The target was a restriction endonuclease type IV Mrr domain-containing protein, or possibly one domain of it.

Target sequence: MADREKIKAFVQDVLGCGCAEEVFKVIELRHKRKGDVKYDRINIGNRLLVYVLRADDPAFIGEELPGMLSEGLKERDSGGFNRFRLVLATGVPSAGVAATNAYKATGLADDRLFLHVVHPAQIKF

Starting minibinder sequence: VRVRDLIAREQRIAPLLFSISVPLDGRIYTVYEFRNDRAVVADSDGNVVADSRDGKYEVRWDGEKFLRLR

Computed backbone of the complex, before any changes:
Amino acid sequence: MADREKIKAFVQDVLGCGCAEEVFKVIELRHKRKGDVKYDRINIGNRLLVYVLRADDPAFIGEELPGMLSEGLKERDSGGFNRFRLVLATGVPSAGVAATNAYKATGLADDRLFLHVVHPAQIKF
Amino acid sequence: VRVRDLIAREQRIAPLLFSISVPLDGRIYTVYEFRNDRAVVADSDGNVVADSRDGKYEVRWDGEKFLRLR
């Protein structure tokens, strides 16, 4: 199965994206870094921006997730994307709690920004 | 019911806030939480298997509690 099909399935079935099929004709993945934070940047059809972070330490997440949210919002708005989704892949429940707490505390949430805490086994690309 | 279709239908009324995937009995489920406190659970294929509106399951996530289906 091609990586494109795995990314599309993840975005549709795990992130719950209802994007039209034509949007998935463009799927770009790049490995990026911001300071100490490594993340995958995924562009779906120049409409959906996705960052995927892999981290298990609640303290690190609490410290770094707000900056990653801001980075993605900046790119969403300057790049003309309709939505930004931040994905945290972790099998550690306290990391997930730290992420939701940090997300809520930023006050940055709007109707075009979503947080997804996923299990690492769900990322097959 | 596909969860992506449910989310799209509800977007203007109760947008999604966030989702959390949890392992349960050897499977992974995703809990989607909406702005109106509705919670919907989907299996790994994106099929809705529970909805807080129907009263047949309890969804609670606090870092130590798991999804419980009634």
């Amino acid at each position: 199965m091609a990586d494109r099909e795995k990314i599309k399935a993840f975005v549709q079935d795990v992130l719950g994206c209802g994007c039209a099929e034509e949007v998935f004709k463009v799927i770009e993945l790049r490995h990026k870094r911001k300071g100490d934070v490594k993340y995958d940047r995924i562009n779906i059809g120049n409409r959906l921006l996705v960052y995927v972070l892999r981290a298990d330490d609640p303290a690190f997440i609490g410290e770094e997730l707000p900056g990653m949210l801001s980075e993605g919002l900046k790119e969403r708005d300057s790049g003309g994307f309709n939505r930004f989704r931040l994905v945290l892949a972790t099998g550690v429940p306290s990391a997930g709690v730290a992420a939701t707490n940090a997300y809520k505390a930023t006050g940055l949430a709007d109707d075009r920004l979503f947080l997804h805490v996923v299990h690492p086994a769900q990322i097959k690309f | 019911v596909r969860v992506r279709d449910l989310i799209a239908r509800e977007q203007r009324i109760a947008p999604l806030l966030f989702s959390i995937s949890v392992p349960l009995d050897g499977r992974i489920y995703t809990v989607y939480e909406f702005r109106n406190d509705r919670a919907v659970v989907a299996d790994s294929d994106g099929n809705v298997v529970a909805d807080s509106r129907d009263g047949k399951y309890e969804v609670r996530w606090d870092g130590e509690k798991f999804l419980r289906l009634r």

Every structure and outcome here was a computed prediction about the interface, and none was a laboratory measurement.

## Candidate 1

We began with valine in place of both Ile20 and Ile28 of the binder. Predicted affinity was roughly maintained relative to the parent, meaning the best design so far, which stayed unchanged. The shorter strand residues kept the target's Val117 and Gln122 but lost its Thr100 and His119. Binder Pro23 picked up His119, perhaps compensating.

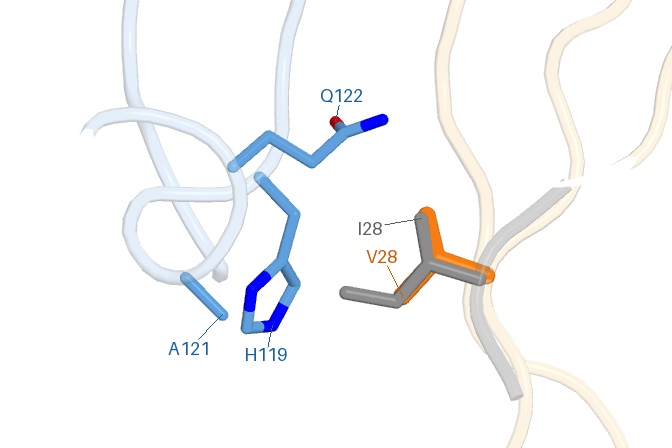
Valine in place of Ile28 near target His119, Ala121 and Gln122, with the old side chain gray, the new orange and the target blue. Throughout, dashed lines are the polar contacts of just the one model drawn; the text counts only contacts that most of the models share.

## Candidate 2

Phenylalanine in place of Arg2, with leucine in place of Ile28, sharply reduced predicted affinity. Leu28 kept its contacts. Position 2, in a loop, lost a salt bridge to target Asp13, and the binder's helix loosened against target Gly16 and Cys17. Neither replacement could be blamed alone.

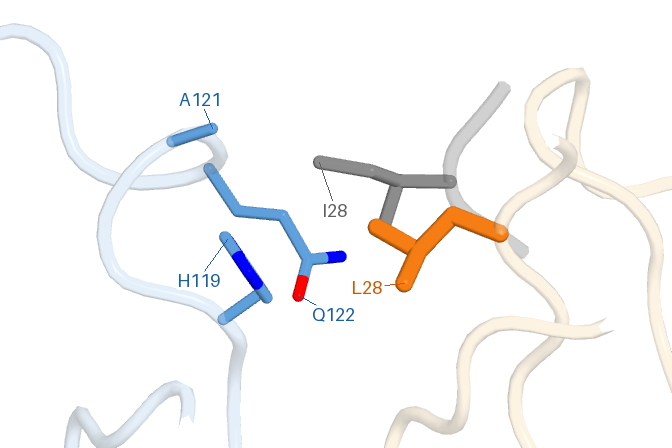
Leucine in place of Ile28 near target His119, Ala121 and Gln122.

## Candidate 3

With alanine in place of Arg4 and valine in place of Ile7, the expected effect on affinity was highly detrimental. No reliable pose emerged. In the parent, both helix residues lay against target Gly16, and Arg4 also touched Gln12, Cys17 and Gly18 and formed a salt bridge with Asp13. Shortening both probably removed an anchor.

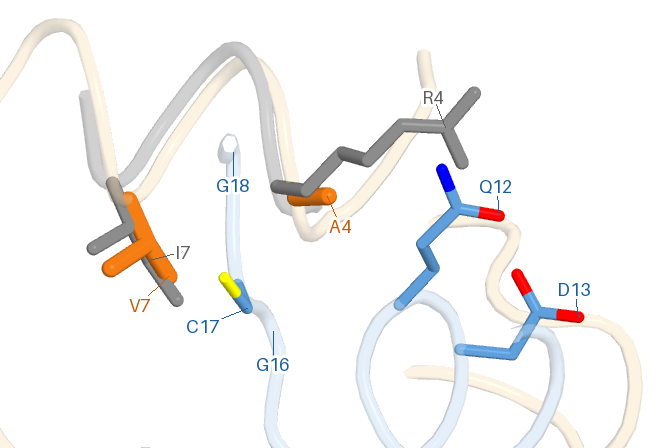
Alanine in place of Arg4 and valine in place of Ile7 near target Gln12, Asp13 and Gly16.

## Candidate 4

The candidate with isoleucine in place of Gln11 and lysine in place of Ser19 was predicted to lose much affinity. Its placement was uncertain. Gln11, in the helix, had only grazed target Arg83. Ser19, however, had paired its backbone with target Leu115 and Val117 and hydrogen-bonded to His116, a setting that may not suit a long, charged side chain.

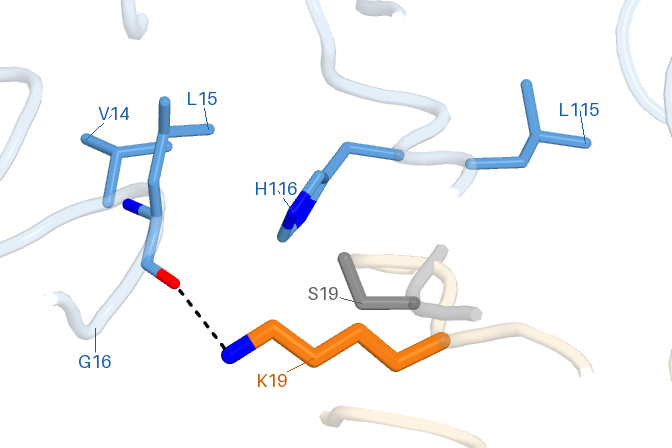
Lysine in place of Ser19 near target Val14, Leu115 and His116.

## Candidate 5

Aspartate in place of Gln11, with tyrosine in place of Ser19, was worth a look because it severely impaired predicted binding. Again the binder could not be placed with confidence. Tyrosine keeps a hydroxyl, but at the end of a large ring that may have crowded the strand pairing.

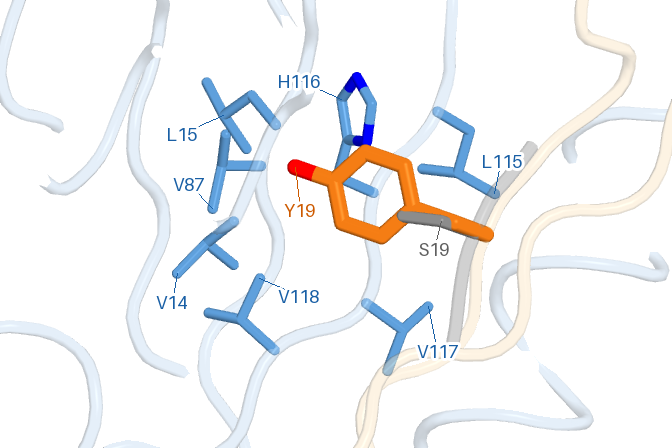
Tyrosine in place of Ser19, laid onto the earlier design's pose, near target Leu115, His116 and Val117.

## Candidate 6

In the modelled complex, the candidate with histidine in place of Arg4 and aspartate in place of Leu16 bound far less favorably than the parent. It had no dependable pose. Histidine lacks arginine's reach and steady charge for target Asp13, while aspartate is a poor substitute for a loop leucine resting on target Phe114. Either could have mattered.

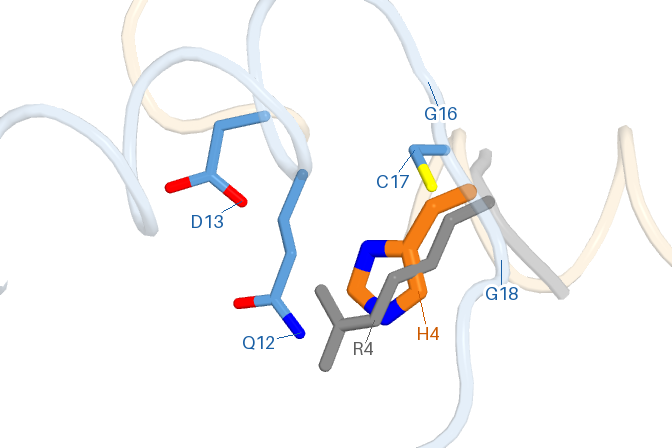
Histidine in place of Arg4 near target Gln12, Asp13 and Gly16.

## Candidate 7

With lysine in place of Arg2 and alanine in place of Val59, predicted affinity increased, and this became the parent. Lys2 gave up the salt bridge to target Asp13, and strand position 59 had no lasting target contact before or after. The contacts did not explain the gain, but they suggested that this bridge was dispensable.

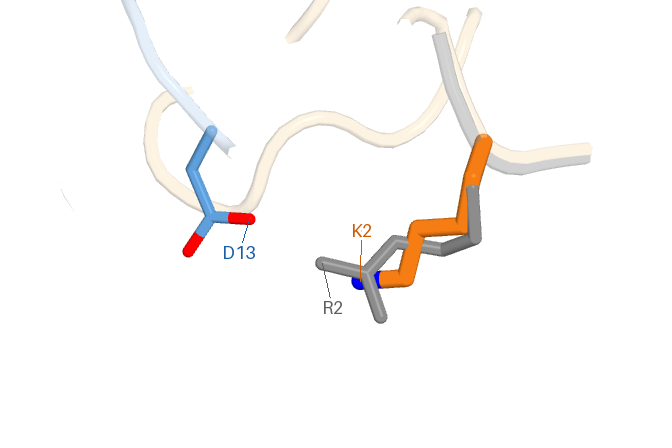
Lysine in place of Arg2 near target Asp13.

## Candidate 8

Arginine in place of Leu6, with phenylalanine in place of Leu17, enhanced predicted affinity, and both were carried forward. Helix position 6 made no steady contact either way. Strand position 17 kept its backbone hydrogen bond to target Tyr103, and the new ring also lay against Tyr103 and Lys104. That added surface plausibly helped, though it was never tested alone. Binder Tyr32 gained packing on target Val14, while binder Arg4 and Gln11 shed some contacts.

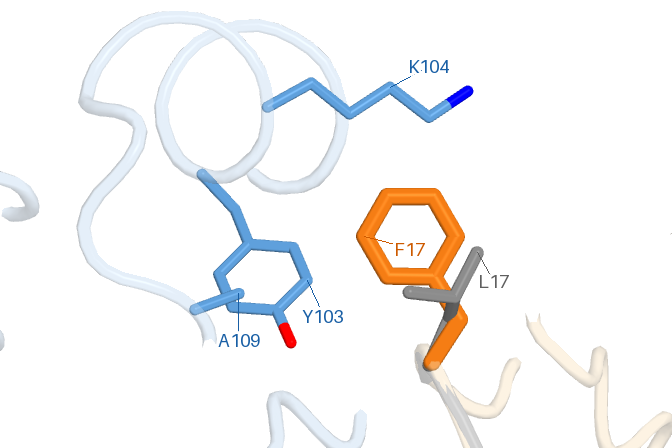
Phenylalanine in place of Leu17 near target Tyr103, Lys104 and Ala109.

## Candidate 9

For phenylalanine in place of Leu16 and leucine in place of Glu64, the expected effect was detrimental. Phe16 kept target Phe114 and added His116, while loop position 64 stayed out of contact. Binder Arg4 regained target Cys17, but binder Ile7 lost Gly16. Touching more at position 16 did not ensure a better fit.

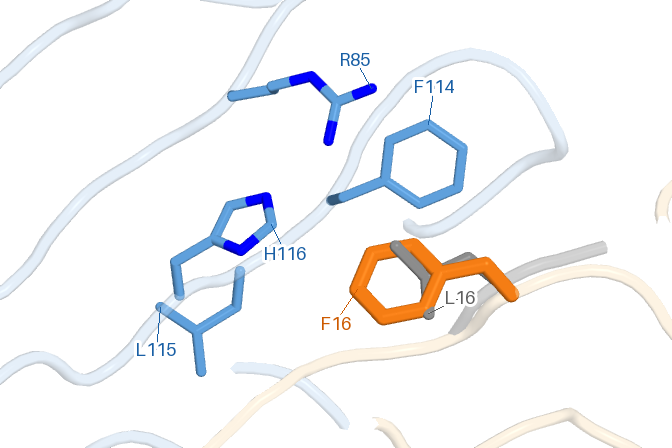
Phenylalanine in place of Leu16 near target Arg85, Phe114 and His116.

## Candidate 10

The candidate with methionine in place of Leu16 and leucine in place of Ile20 was predicted to lose affinity. Met16 also reached target His116 as well as Phe114, and Leu20 still met Val117. No lost contact explained the decline, although leucine is generally less at home in a strand than isoleucine.

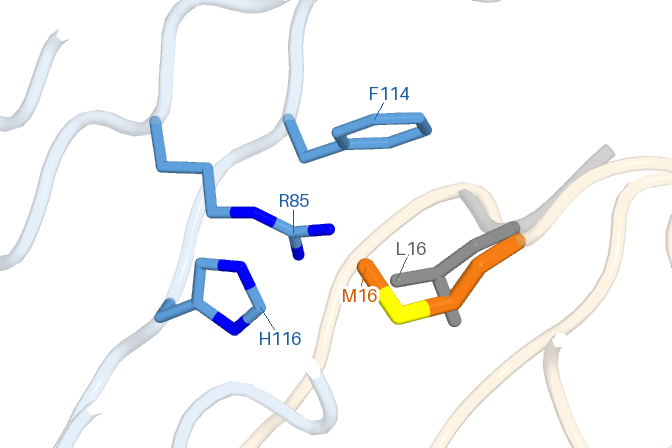
Methionine in place of Leu16 near target Arg85, Phe114 and His116.

## Candidate 11

Isoleucine in place of Leu16, with threonine in place of Ser19, deserved attention because it greatly impaired predicted binding. Ile16 still touched target Phe114, and Thr19 kept all of serine's hydrogen bonds, so the contacts offered no explanation. Both new side chains branch close to the backbone, which may have strained a tight fit.

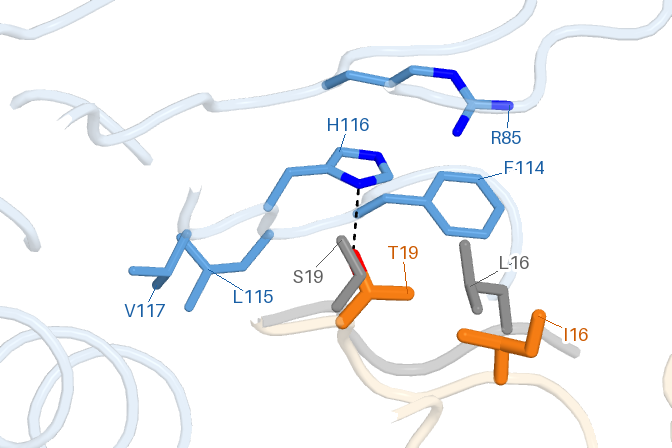
Threonine in place of Ser19 and isoleucine in place of Leu16 near target Phe114, Leu115, His116 and Val117.

## Candidate 12

As modelled, the candidate with lysine in place of Tyr32 and histidine in place of Gly46 bound far less favorably. Tyr32, on the second strand, had hydrogen-bonded to the backbone of target Asp13 and Val14 and packed against Val14. Lysine did neither. His46, in a loop, touched Asp13, but the binder's helix lost target Gly16. Losing the ring and its hydroxyl was one plausible cause.

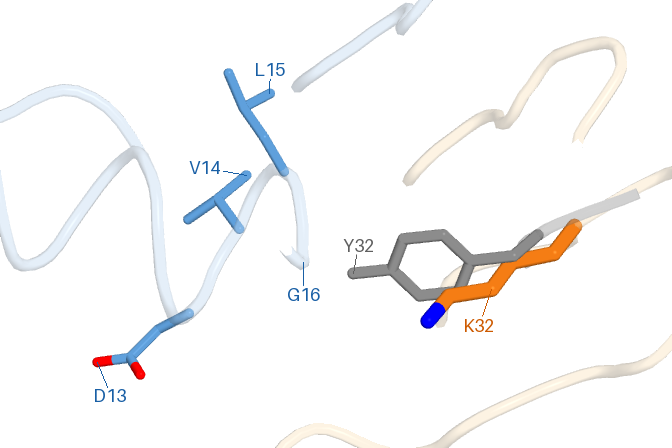
Lysine in place of Tyr32 near target Asp13, Val14 and Leu15.

## Candidate 13

With tyrosine in place of Phe18 and phenylalanine in place of Ile20, predicted affinity was about the same, and the parent was retained. Tyr18 covered the same target residues, Thr100, Tyr103, Lys104 and Leu115, suggesting that either ring suited this strand position. Phe20 only brushed target Val117, at no evident net cost.

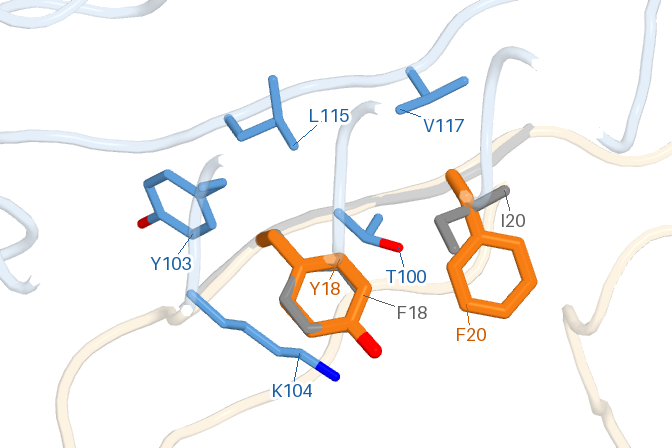
Tyrosine in place of Phe18 and phenylalanine in place of Ile20 near target Thr100, Tyr103, Lys104, Leu115 and Val117.

## Candidate 14

Tyrosine in place of Pro15, with leucine in place of Gly63, reduced predicted affinity. Tyr15 still met target Asp111, while position 63 lost a marginal touch on target Val97. Proline restrains a loop and glycine permits unusual turns, so the cost may have lain in the binder's own shape.

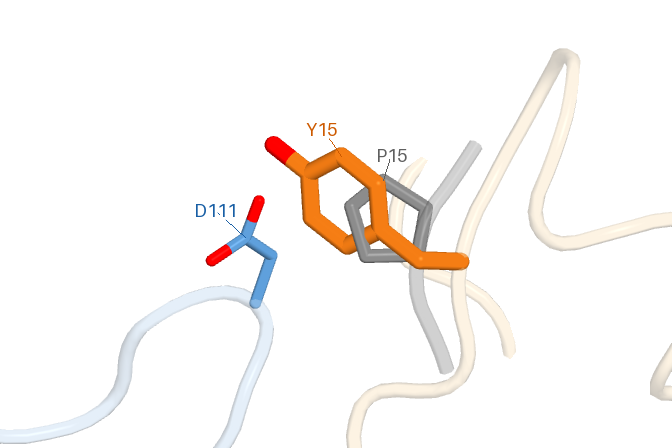
Tyrosine in place of Pro15 near target Asp111.

## Candidate 15

For asparagine in place of Asp62 and leucine in place of Lys65, the expected effect was beneficial, and this became the parent. Neither loop residue had held the target steadily. Asn62 still did not, but Leu65 settled against Pro93, Gly96 and Val97 on a target helix. Covering that nonpolar patch was the likeliest explanation, though the replacements were not separated. Binder Pro23 also gained target His119, while binder Tyr32 lost its bond to Asp13.

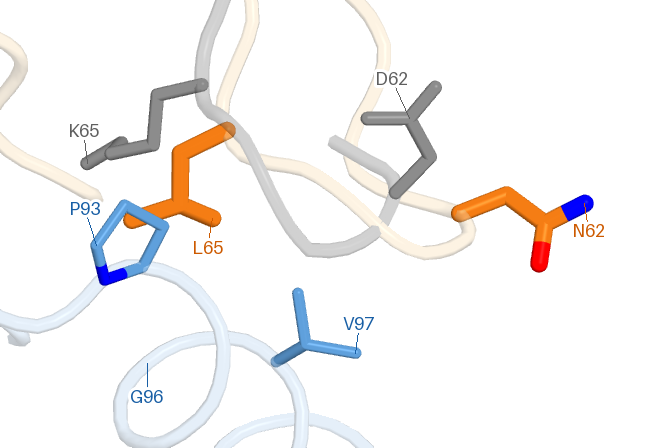
Leucine in place of Lys65 and asparagine in place of Asp62, with target Pro93, Gly96 and Val97.

## Candidate 16

The candidate with asparagine in place of Arg4 and arginine in place of Gly46 was predicted to lose a great deal of affinity. Asn4 hydrogen-bonded to the backbone of target Gln12, and the salt bridge to target Asp13 passed to Arg46. Binder Ile7, Tyr32 and Leu65 each lost packing. Supplying the charge from elsewhere apparently did not suffice.

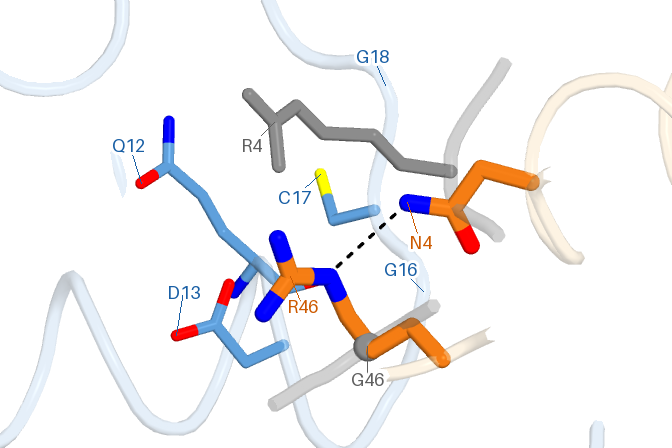
Asparagine in place of Arg4 and arginine in place of Gly46 near target Gln12, Asp13 and Gly16.

## Candidate 17

Valine in place of Ser19, with leucine in place of Ser21, merited a look because it badly impaired predicted binding. No trustworthy pose remained. Both serines had paired with the target's strand and hydrogen-bonded to its His116 and Gln122, respectively. Larger, nonpolar side chains lack those hydroxyls and may have kept the strands apart.

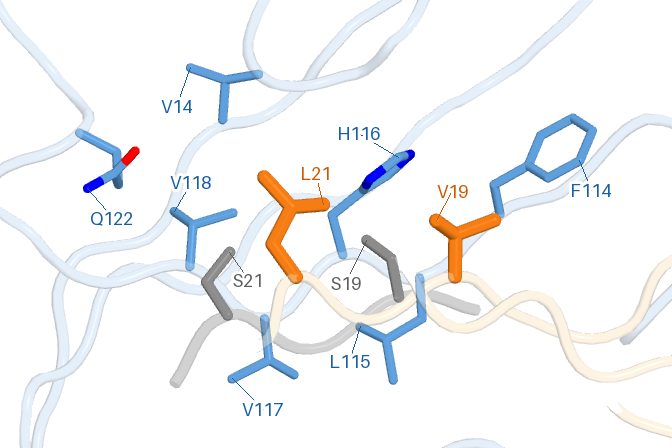
Leucine in place of Ser21 and valine in place of Ser19 near target His116, Val117, Val118 and Gln122.

## Candidate 18

In the computed complex, the candidate with glutamine in place of Lys2 and alanine in place of Pro15 bound far less favorably. Position 2 lost only a faint touch on target Asp13, and Ala15 still met target Asp111. Elsewhere, binder Arg4 lost its salt bridge and binder Tyr32 its packing on target Val14, suggesting an indirect shift.

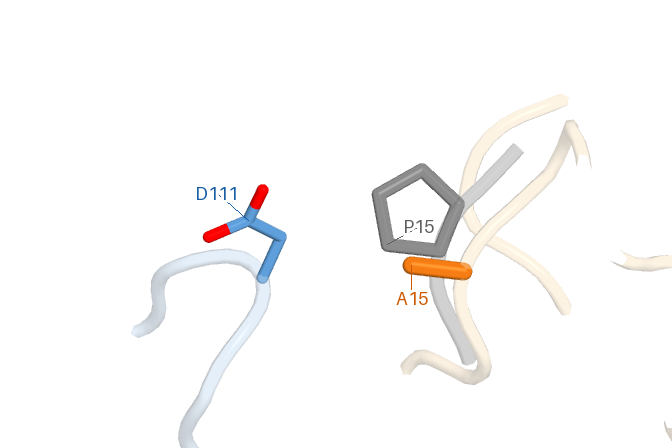
Alanine in place of Pro15 near target Asp111.

## Candidate 19

With tyrosine in place of Arg4 and threonine in place of Ser21, predicted affinity decreased steeply. Tyr4 covered target Gln12, Gly16 and Gly18 but could not form the Asp13 salt bridge. Thr21 kept serine's contacts and added others, yet binder Pro23 and Ile28 both lost target His119. Either the missing charge or the extra methyl could have contributed.

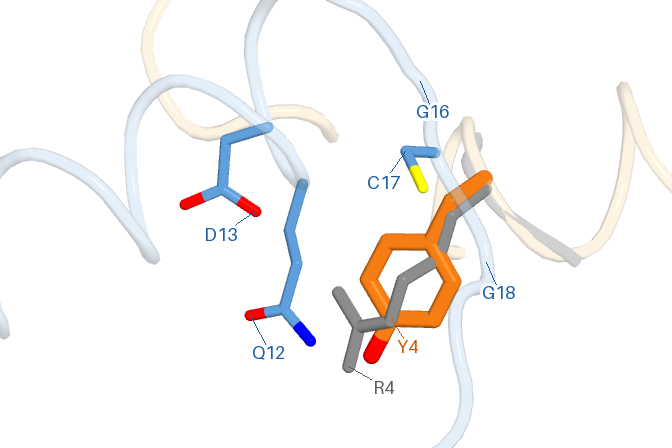
Tyrosine in place of Arg4 near target Gln12, Asp13, Gly16 and Gly18.

## What the predictions favored

The best design was candidate 15, carrying Lys2, Arg6, Phe17, Ala59, Asn62 and Leu65. It had a confidently modelled interface and was predicted to bind far better than the start.

Final sequence: VKVRDRIAREQRIAPLFFSISVPLDGRIYTVYEFRNDRAVVADSDGNVVADSRDGKYEARWNGELFLRLR

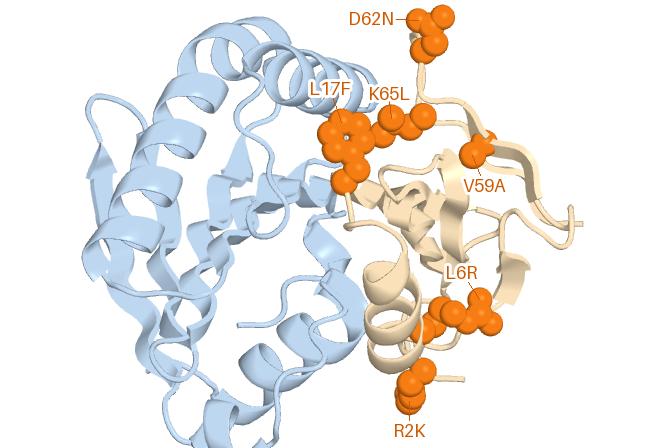
The final complex, with the target pale blue, the binder pale orange and side chains that differ from the start as orange spheres.

The predictions favored a binder strand paired with target Leu115 and Val117, with small, polar serines at 19 and 21. Beside them, they favored aromatic rings at 17 and 18 against target Tyr103 and Lys104, and leucine at 16 against Phe114. Positions 20 and 28 appeared more forgiving, accepting valine. On the flanks, the preferred binder had Arg4 reaching target Asp13, Ile7 on Gly16, Tyr32 on Val14, and Leu65 covering Pro93, Gly96 and Val97.

Since replacements always came in pairs, each preference remained an inference. Still, the predictions argued against enlarging either serine, even to threonine, against replacing Arg4, Pro15, Leu16 or Tyr32, and against assuming that an added contact meant tighter binding.